Client: The target is ribosomal protein S6 from Saccharomycetales, the budding yeasts, with this sequence: MLYEIVGIARAVGKETATKETIEVLKTIGKQIIDNRGVVRDIKSWGIRPLPKIMKKHGDSYLYGSFFYLKFDASPGVQSEISRILRVDRRMIRSTVVKLGGESLKNTM

The starting nanobody is: QVQLQESGGGLVQAGGSLRLSCAASGSFIRVLFMGWYRQAPGKQRELVAHSFNGGGTVYADSVKGRFTISRDNAKNTVYLQMNSLKPEDTAVYYCNADAIMSGQKLTDYWGQGTQVTVSS

Folding the sequences together gives this model.
Amino acid sequence: MLYEIVGIARAVGKETATKETIEVLKTIGKQIIDNRGVVRDIKSWGIRPLPKIMKKHGDSYLYGSFFYLKFDASPGVQSEISRILRVDRRMIRSTVVKLGGESLKNTM
Amino acid sequence: QVQLQESGGGLVQAGGSLRLSCAASGSFIRVLFMGWYRQAPGKQRELVAHSFNGGGTVYADSVKGRFTISRDNAKNTVYLQMNSLKPEDTAVYYCNADAIMSGQKLTDYWGQGTQVTVSS
């Protein structure tokens, strides 16, 4: 099944934020590939101000590092990716969209 | 087993350009992530740029607009075009690749590094 993820990683400093975003992408990319999935596309949209202050993992954030991931995987692998992103201290937010078929389902 | 071969480093005057290359080799390999890191004396290794096999690139802010990463998936090779070089870009540049060999897990590999020296 084909999925898209838009993620917002924390931005605690420009160089650190870029590094942490790549580390998160490598972690979930490894999970996809190791479980017979395919990574289709990965993009980073950079550090951007958030539309509102966001709280996660006991901290508040005014900026986030935005990334995009398109991949093929089983629903079980997608669920595990979502869980990993939810608990990862480097992540502020993630949204998953299932692509294809006659209709798209709402994420999260 | 995957081997990374770096080339293209050297001495260049400020404002000049260099092009780094890194080729990944091995039987039946598929390279998913390739990129460049650098380490100046007395400093920690830092990200320069990354390229993903499905497209997309990431750059450190210090090099955006001056450096361009590209890759040739057929050759499993990544390139770093470095323009408008500054003395602050002086470092050993390391190639990094995450690759799969036929049916194996995704594994992280590092090259031995190539020296880039930018004189003022």

Where does it sit?

Consultant: Across a helical stretch of the target, Lys14 to Asp34, and the neighboring strand, Val39 to Ser44. The site mixes hydrophobic residues with charged ones. Numbering is sequential along each chain, not an antibody scheme. All structures and binding effects here are computed, not measured.

Client: What does glutamate in place of Leu106, in the nanobody's CDR3, do?

Consultant: It is predicted to impair binding. The leucine rests against the target's Lys30, with a backbone hydrogen bond too, whereas the mutant has no reliable pose. Lysine has a hydrocarbon stem, which may suit leucine better than a charged partner.

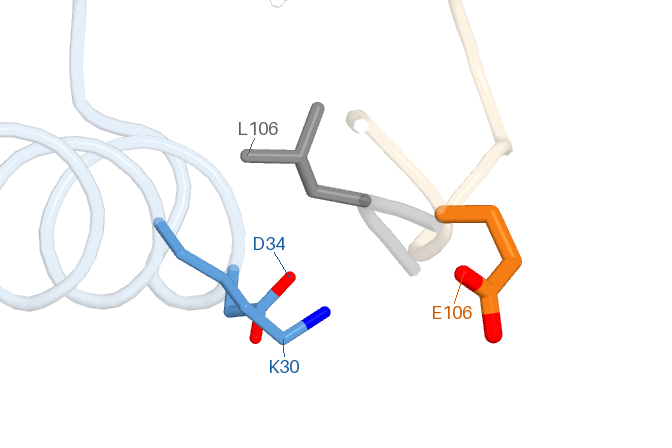
Glutamate in place of Leu106 near the target's Lys30 and Asp34, with the old side chain gray, the new one orange and target residues blue. In every panel, a dashed line is a polar contact in that particular model; a bond that most other predictions lack is treated as absent in the text.

Client: And tyrosines in place of both Asn96 and Lys105?

Consultant: A predicted loss. In the parent, our best design so far, these CDR3 residues hydrogen-bond to the target's Lys26 and lie against its Asp34, respectively. The mutant's placement is uncertain, and neither mutation can be singled out.

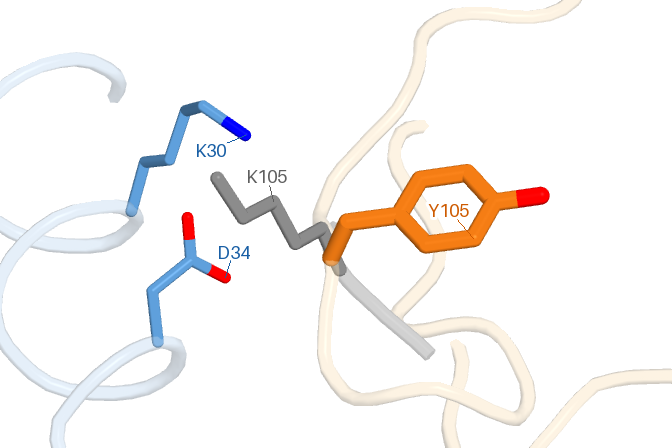
Tyrosine in place of Lys105, laid onto the parent's pose, near the target's Lys30 and Asp34.

Client: Lysine in place of Gly54, in CDR2?

Consultant: Predicted binding is about unchanged. The glycine only grazes the target's Arg40 and Asp41, and without a trustworthy pose I can't say what lysine touches. The starting design remains the parent.

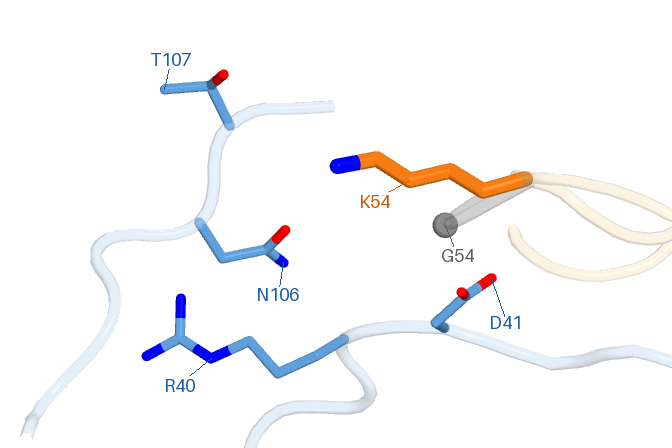
Lysine in place of Gly54, with the target's Arg40, Asp41, Asn106 and Thr107.

Client: How about proline in place of Phe52 with serine in place of Gly56?

Consultant: That mutant is less likely to bind, by the model. Phe52 lies on the target's Ile42, while Gly56 brushes Asp41 and Ile42. No clear pose emerges afterward. Removing the ring or restricting CDR2's backbone could each be responsible.

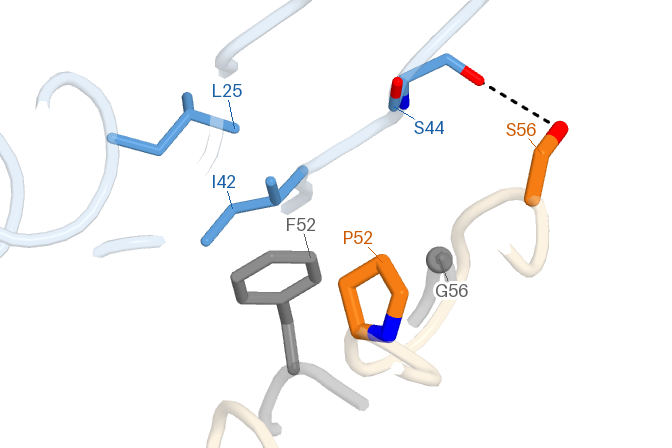
Proline in place of Phe52 and serine in place of Gly56, with the target's Leu25, Ile42 and Ser44.

Client: Tryptophan in place of His50, also in CDR2?

Consultant: A large predicted gain. Histidine contacts the target's Ile22; tryptophan reaches Ile42 as well, spanning helix and strand. The binder's Phe52 also extends its contacts to the target's Val39, Arg40 and Asp41. The larger, more hydrophobic ring probably fills the space better and settles its neighbor. This becomes the parent.

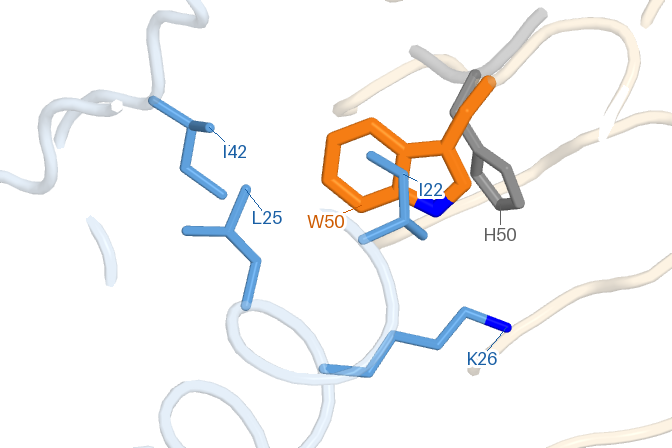
Tryptophan in place of His50, with the target's Ile22, Leu25, Lys26 and Ile42.

Client: Asparagine in place of Gln104, plus glutamate in place of Asp108?

Consultant: The pair is predicted to improve binding. Neither original CDR3 residue touches the target steadily, nor does Asn104, but Glu108 forms a salt bridge with the target's Lys26. Glutamate's extra carbon plausibly supplies the reach, though its effect isn't isolated. Both mutations join Trp50 in the parent.

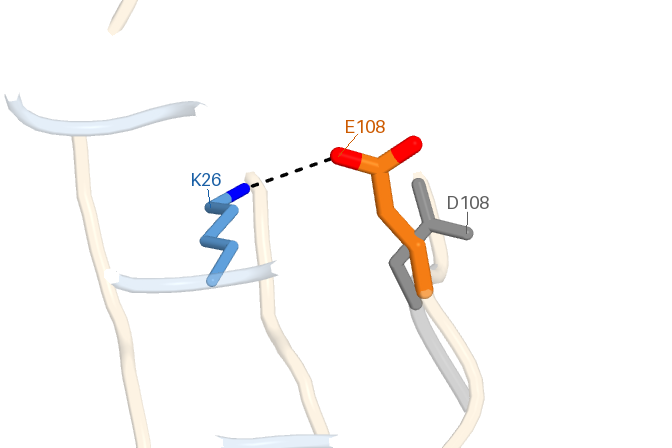
Glutamate in place of Asp108, with the target's Lys26.

Client: What if histidine goes back in place of Trp50?

Consultant: It is predicted to bind far worse. Histidine keeps the target's Ile22 but loses Ile42, and the binder's Phe52 trades Val39, Arg40 and Asp41 for the target's Leu25. That supports the idea that tryptophan organizes CDR2 against the strand.

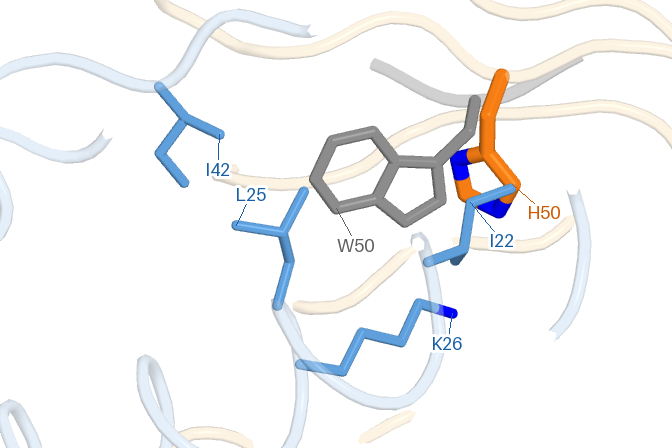
Histidine in place of Trp50, with the target's Ile22, Leu25, Lys26 and Ile42.

Client: And histidine in place of Trp50 together with arginine in place of Lys105?

Consultant: Again a large predicted loss. The same strand contacts disappear, and where lysine lay against the target's Asp34, arginine only skims Ile33 and Asp34. Histidine alone already costs heavily, so arginine's own effect is unclear.

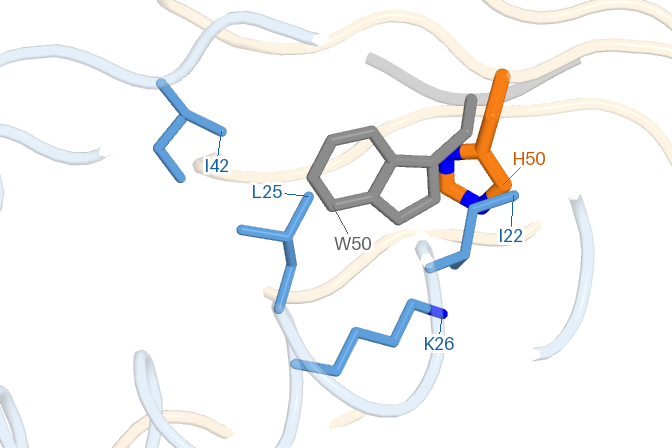
Histidine in place of Trp50 in the double mutant, with the target's Ile22, Leu25, Lys26 and Ile42.

Client: Leucine in place of Phe52?

Consultant: The mutant is much less likely to bind, by the model. Phenylalanine covers the target's strand from Val39 to Ile42; with leucine, no dependable pose is found. Hydrophobicity alone seems insufficient, and the broad, flat ring probably matters.

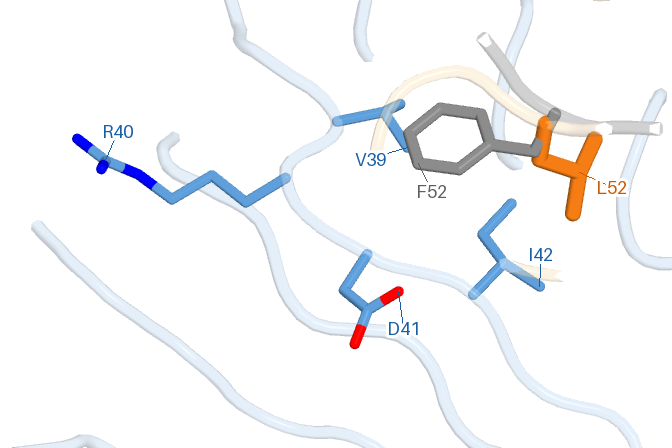
Leucine in place of Phe52, with the target's Val39, Arg40, Asp41 and Ile42.

Client: What about serine in place of Gly56 by itself?

Consultant: It is predicted to bind worse. Glycine scarcely meets the target's Ile42, while serine hydrogen-bonds to its backbone, and the binder's Asp61 gains a backbone hydrogen bond with the target's Glu15. These contacts don't explain the loss; perhaps the loop needs glycine's conformational freedom.

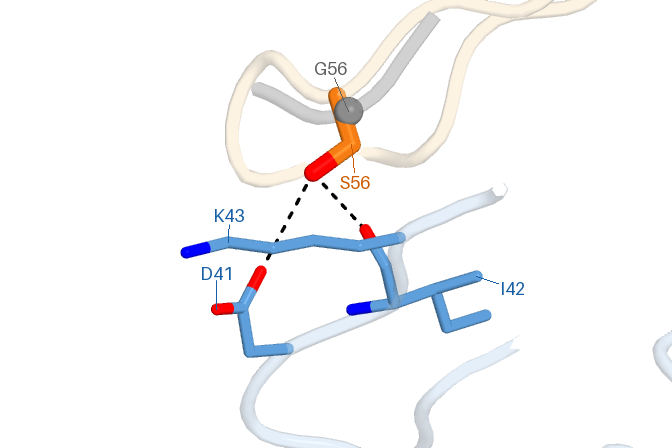
Serine in place of Gly56, with the target's Asp41, Ile42 and Lys43.

Client: Leucine in place of Asn53, in CDR2?

Consultant: That is predicted to impair binding greatly. Asparagine has no lasting target contact, and leucine merely brushes the target's Val39, Arg40 and Ile42. But the pose shifts: the binder's Trp50 exchanges Ile42 for Lys26, and its Phe52 exchanges Val39 and Arg40 for Leu25. Asparagine may help by shaping the loop.

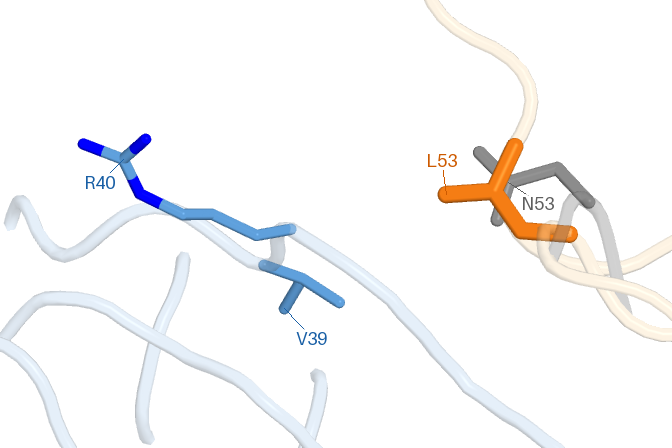
Leucine in place of Asn53, with the old binder laid onto the new pose, near the target's Val39 and Arg40.

Client: Phenylalanine in place of Trp50 and valine in place of Phe52?

Consultant: A large predicted loss. The parent's rings cover the target's Ile22 and Val39 to Ile42, and the mutant can't be placed with confidence. Shrinking both likely leaves that surface underfilled, but their shares can't be separated.

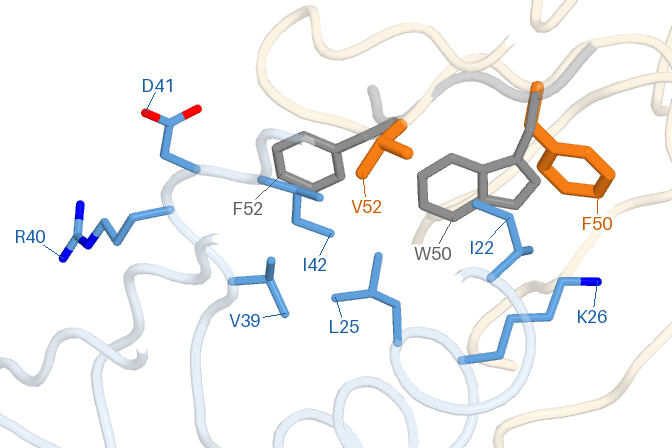
Phenylalanine in place of Trp50 and valine in place of Phe52, laid onto the parent's pose, with the target's Ile22, Leu25, Lys26 and Val39 to Ile42.

Client: Serine in place of Val58, in CDR2?

Consultant: By the model, it is far less likely to bind. Valine nestles against the target's Ile22, whereas serine makes no stable contact. The binder's Phe33 and Trp50 also lose the target's Ile42, and its Phe52 loses Arg40. Valine's nonpolar branches may brace this whole aromatic cluster.

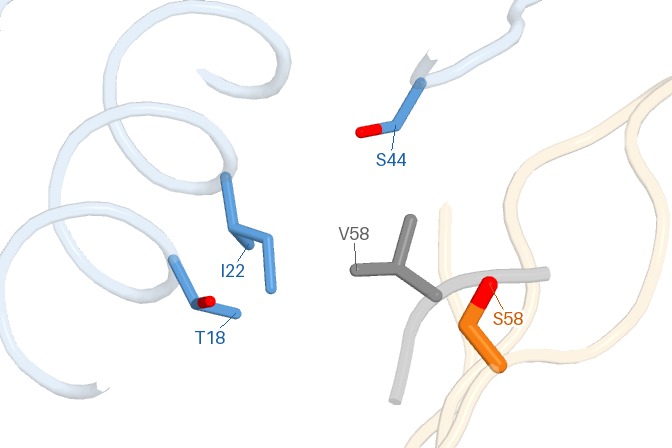
Serine in place of Val58, with the target's Thr18, Ile22 and Ser44.

Client: Phenylalanine in place of Leu106?

Consultant: It is predicted to bind much worse. In this parent, leucine lies on the target's Lys30 and Ile33, with backbone hydrogen bonds to Lys30 and Asp34. Phenylalanine keeps these except the bond to Lys30, while the binder's Asp98 gains a salt bridge to that lysine. The contacts only partly explain so large a loss. Since glutamate also fares worse, leucine's particular nonpolar shape probably matters.

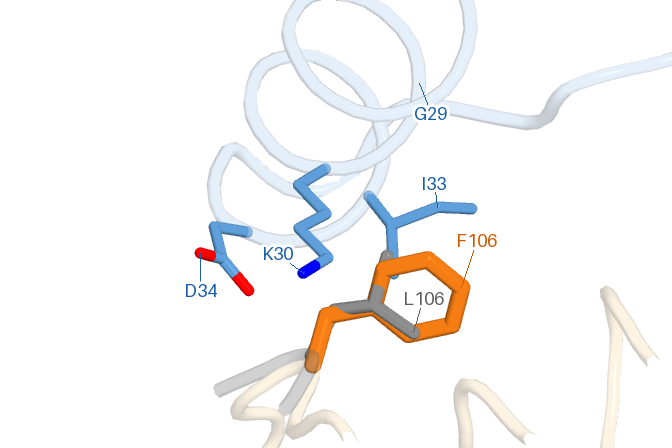
Phenylalanine in place of Leu106, with the target's Gly29, Lys30, Ile33 and Asp34.

Client: Threonine in place of Ile100, along with phenylalanine in place of Leu106?

Consultant: Together they give a large predicted loss. Ile100, in CDR3, touches the target's Ile33; the smaller, polar threonine doesn't. Phe106 retains Ile33 and Asp34 but loses the target's Lys30 altogether. Phenylalanine is costly alone, so threonine's contribution remains uncertain.

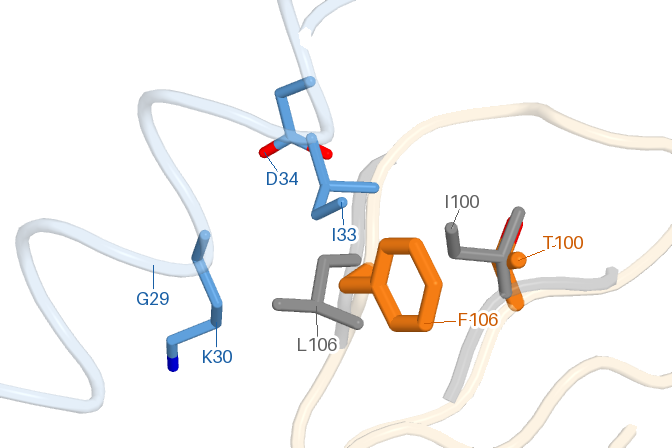
Threonine in place of Ile100 and phenylalanine in place of Leu106, with the target's Gly29, Lys30, Ile33 and Asp34.

Client: Glutamine in place of Val58?

Consultant: This is predicted to impair binding severely. Glutamine gives up valine's contact with the target's Ile22 and hydrogen-bonds to Thr18 and Ser44 instead. The pose moves, taking the binder's Trp50 off Ile42 and its Phe52 off Val39 and Arg40. As with serine, a polar group seems a poor substitute for hydrophobic packing here.

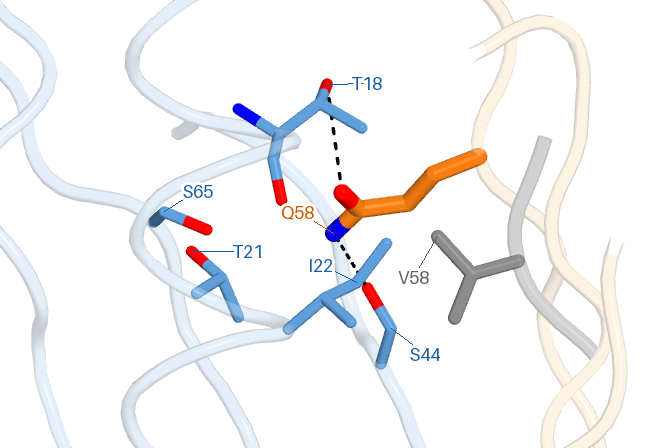
Glutamine in place of Val58, with the target's Thr18, Thr21, Ile22, Ser44 and Ser65.

Client: Which design is best overall?

Consultant: The one carrying Trp50, Asn104 and Glu108, predicted to bind far better than the start, with a confidently modelled interface: QVQLQESGGGLVQAGGSLRLSCAASGSFIRVLFMGWYRQAPGKQRELVAWSFNGGGTVYADSVKGRFTISRDNAKNTVYLQMNSLKPEDTAVYYCNADAIMSGNKLTEYWGQGTQVTVSS

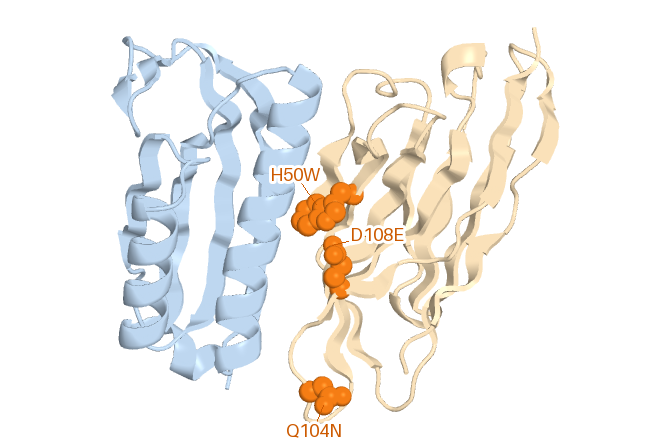
The whole final complex, target pale blue and binder pale orange, with side chains that differ from the start as orange spheres.

Client: So what does this target want from a binder?

Consultant: The predictions favor hydrophobic packing across helix and strand: the binder's Trp50 spanning the target's Ile22 and Ile42, Phe52 along Val39 to Ile42, and compact Val58 on Ile22. In CDR3, they favor Leu106 against the target's Lys30 and Ile33. The target's Lys26 meets the binder's Asn96, Asp98 and Glu108, suggesting polar and acidic partners there, though that evidence comes only from paired mutations.

They argue against smaller side chains at binder positions 50 and 52, polar ones at 58, glutamate or phenylalanine at 106, leucine at 53 and serine at 56. Above all, they disfavor changes that pull the CDR2 rings off the strand, even when new hydrogen bonds appear.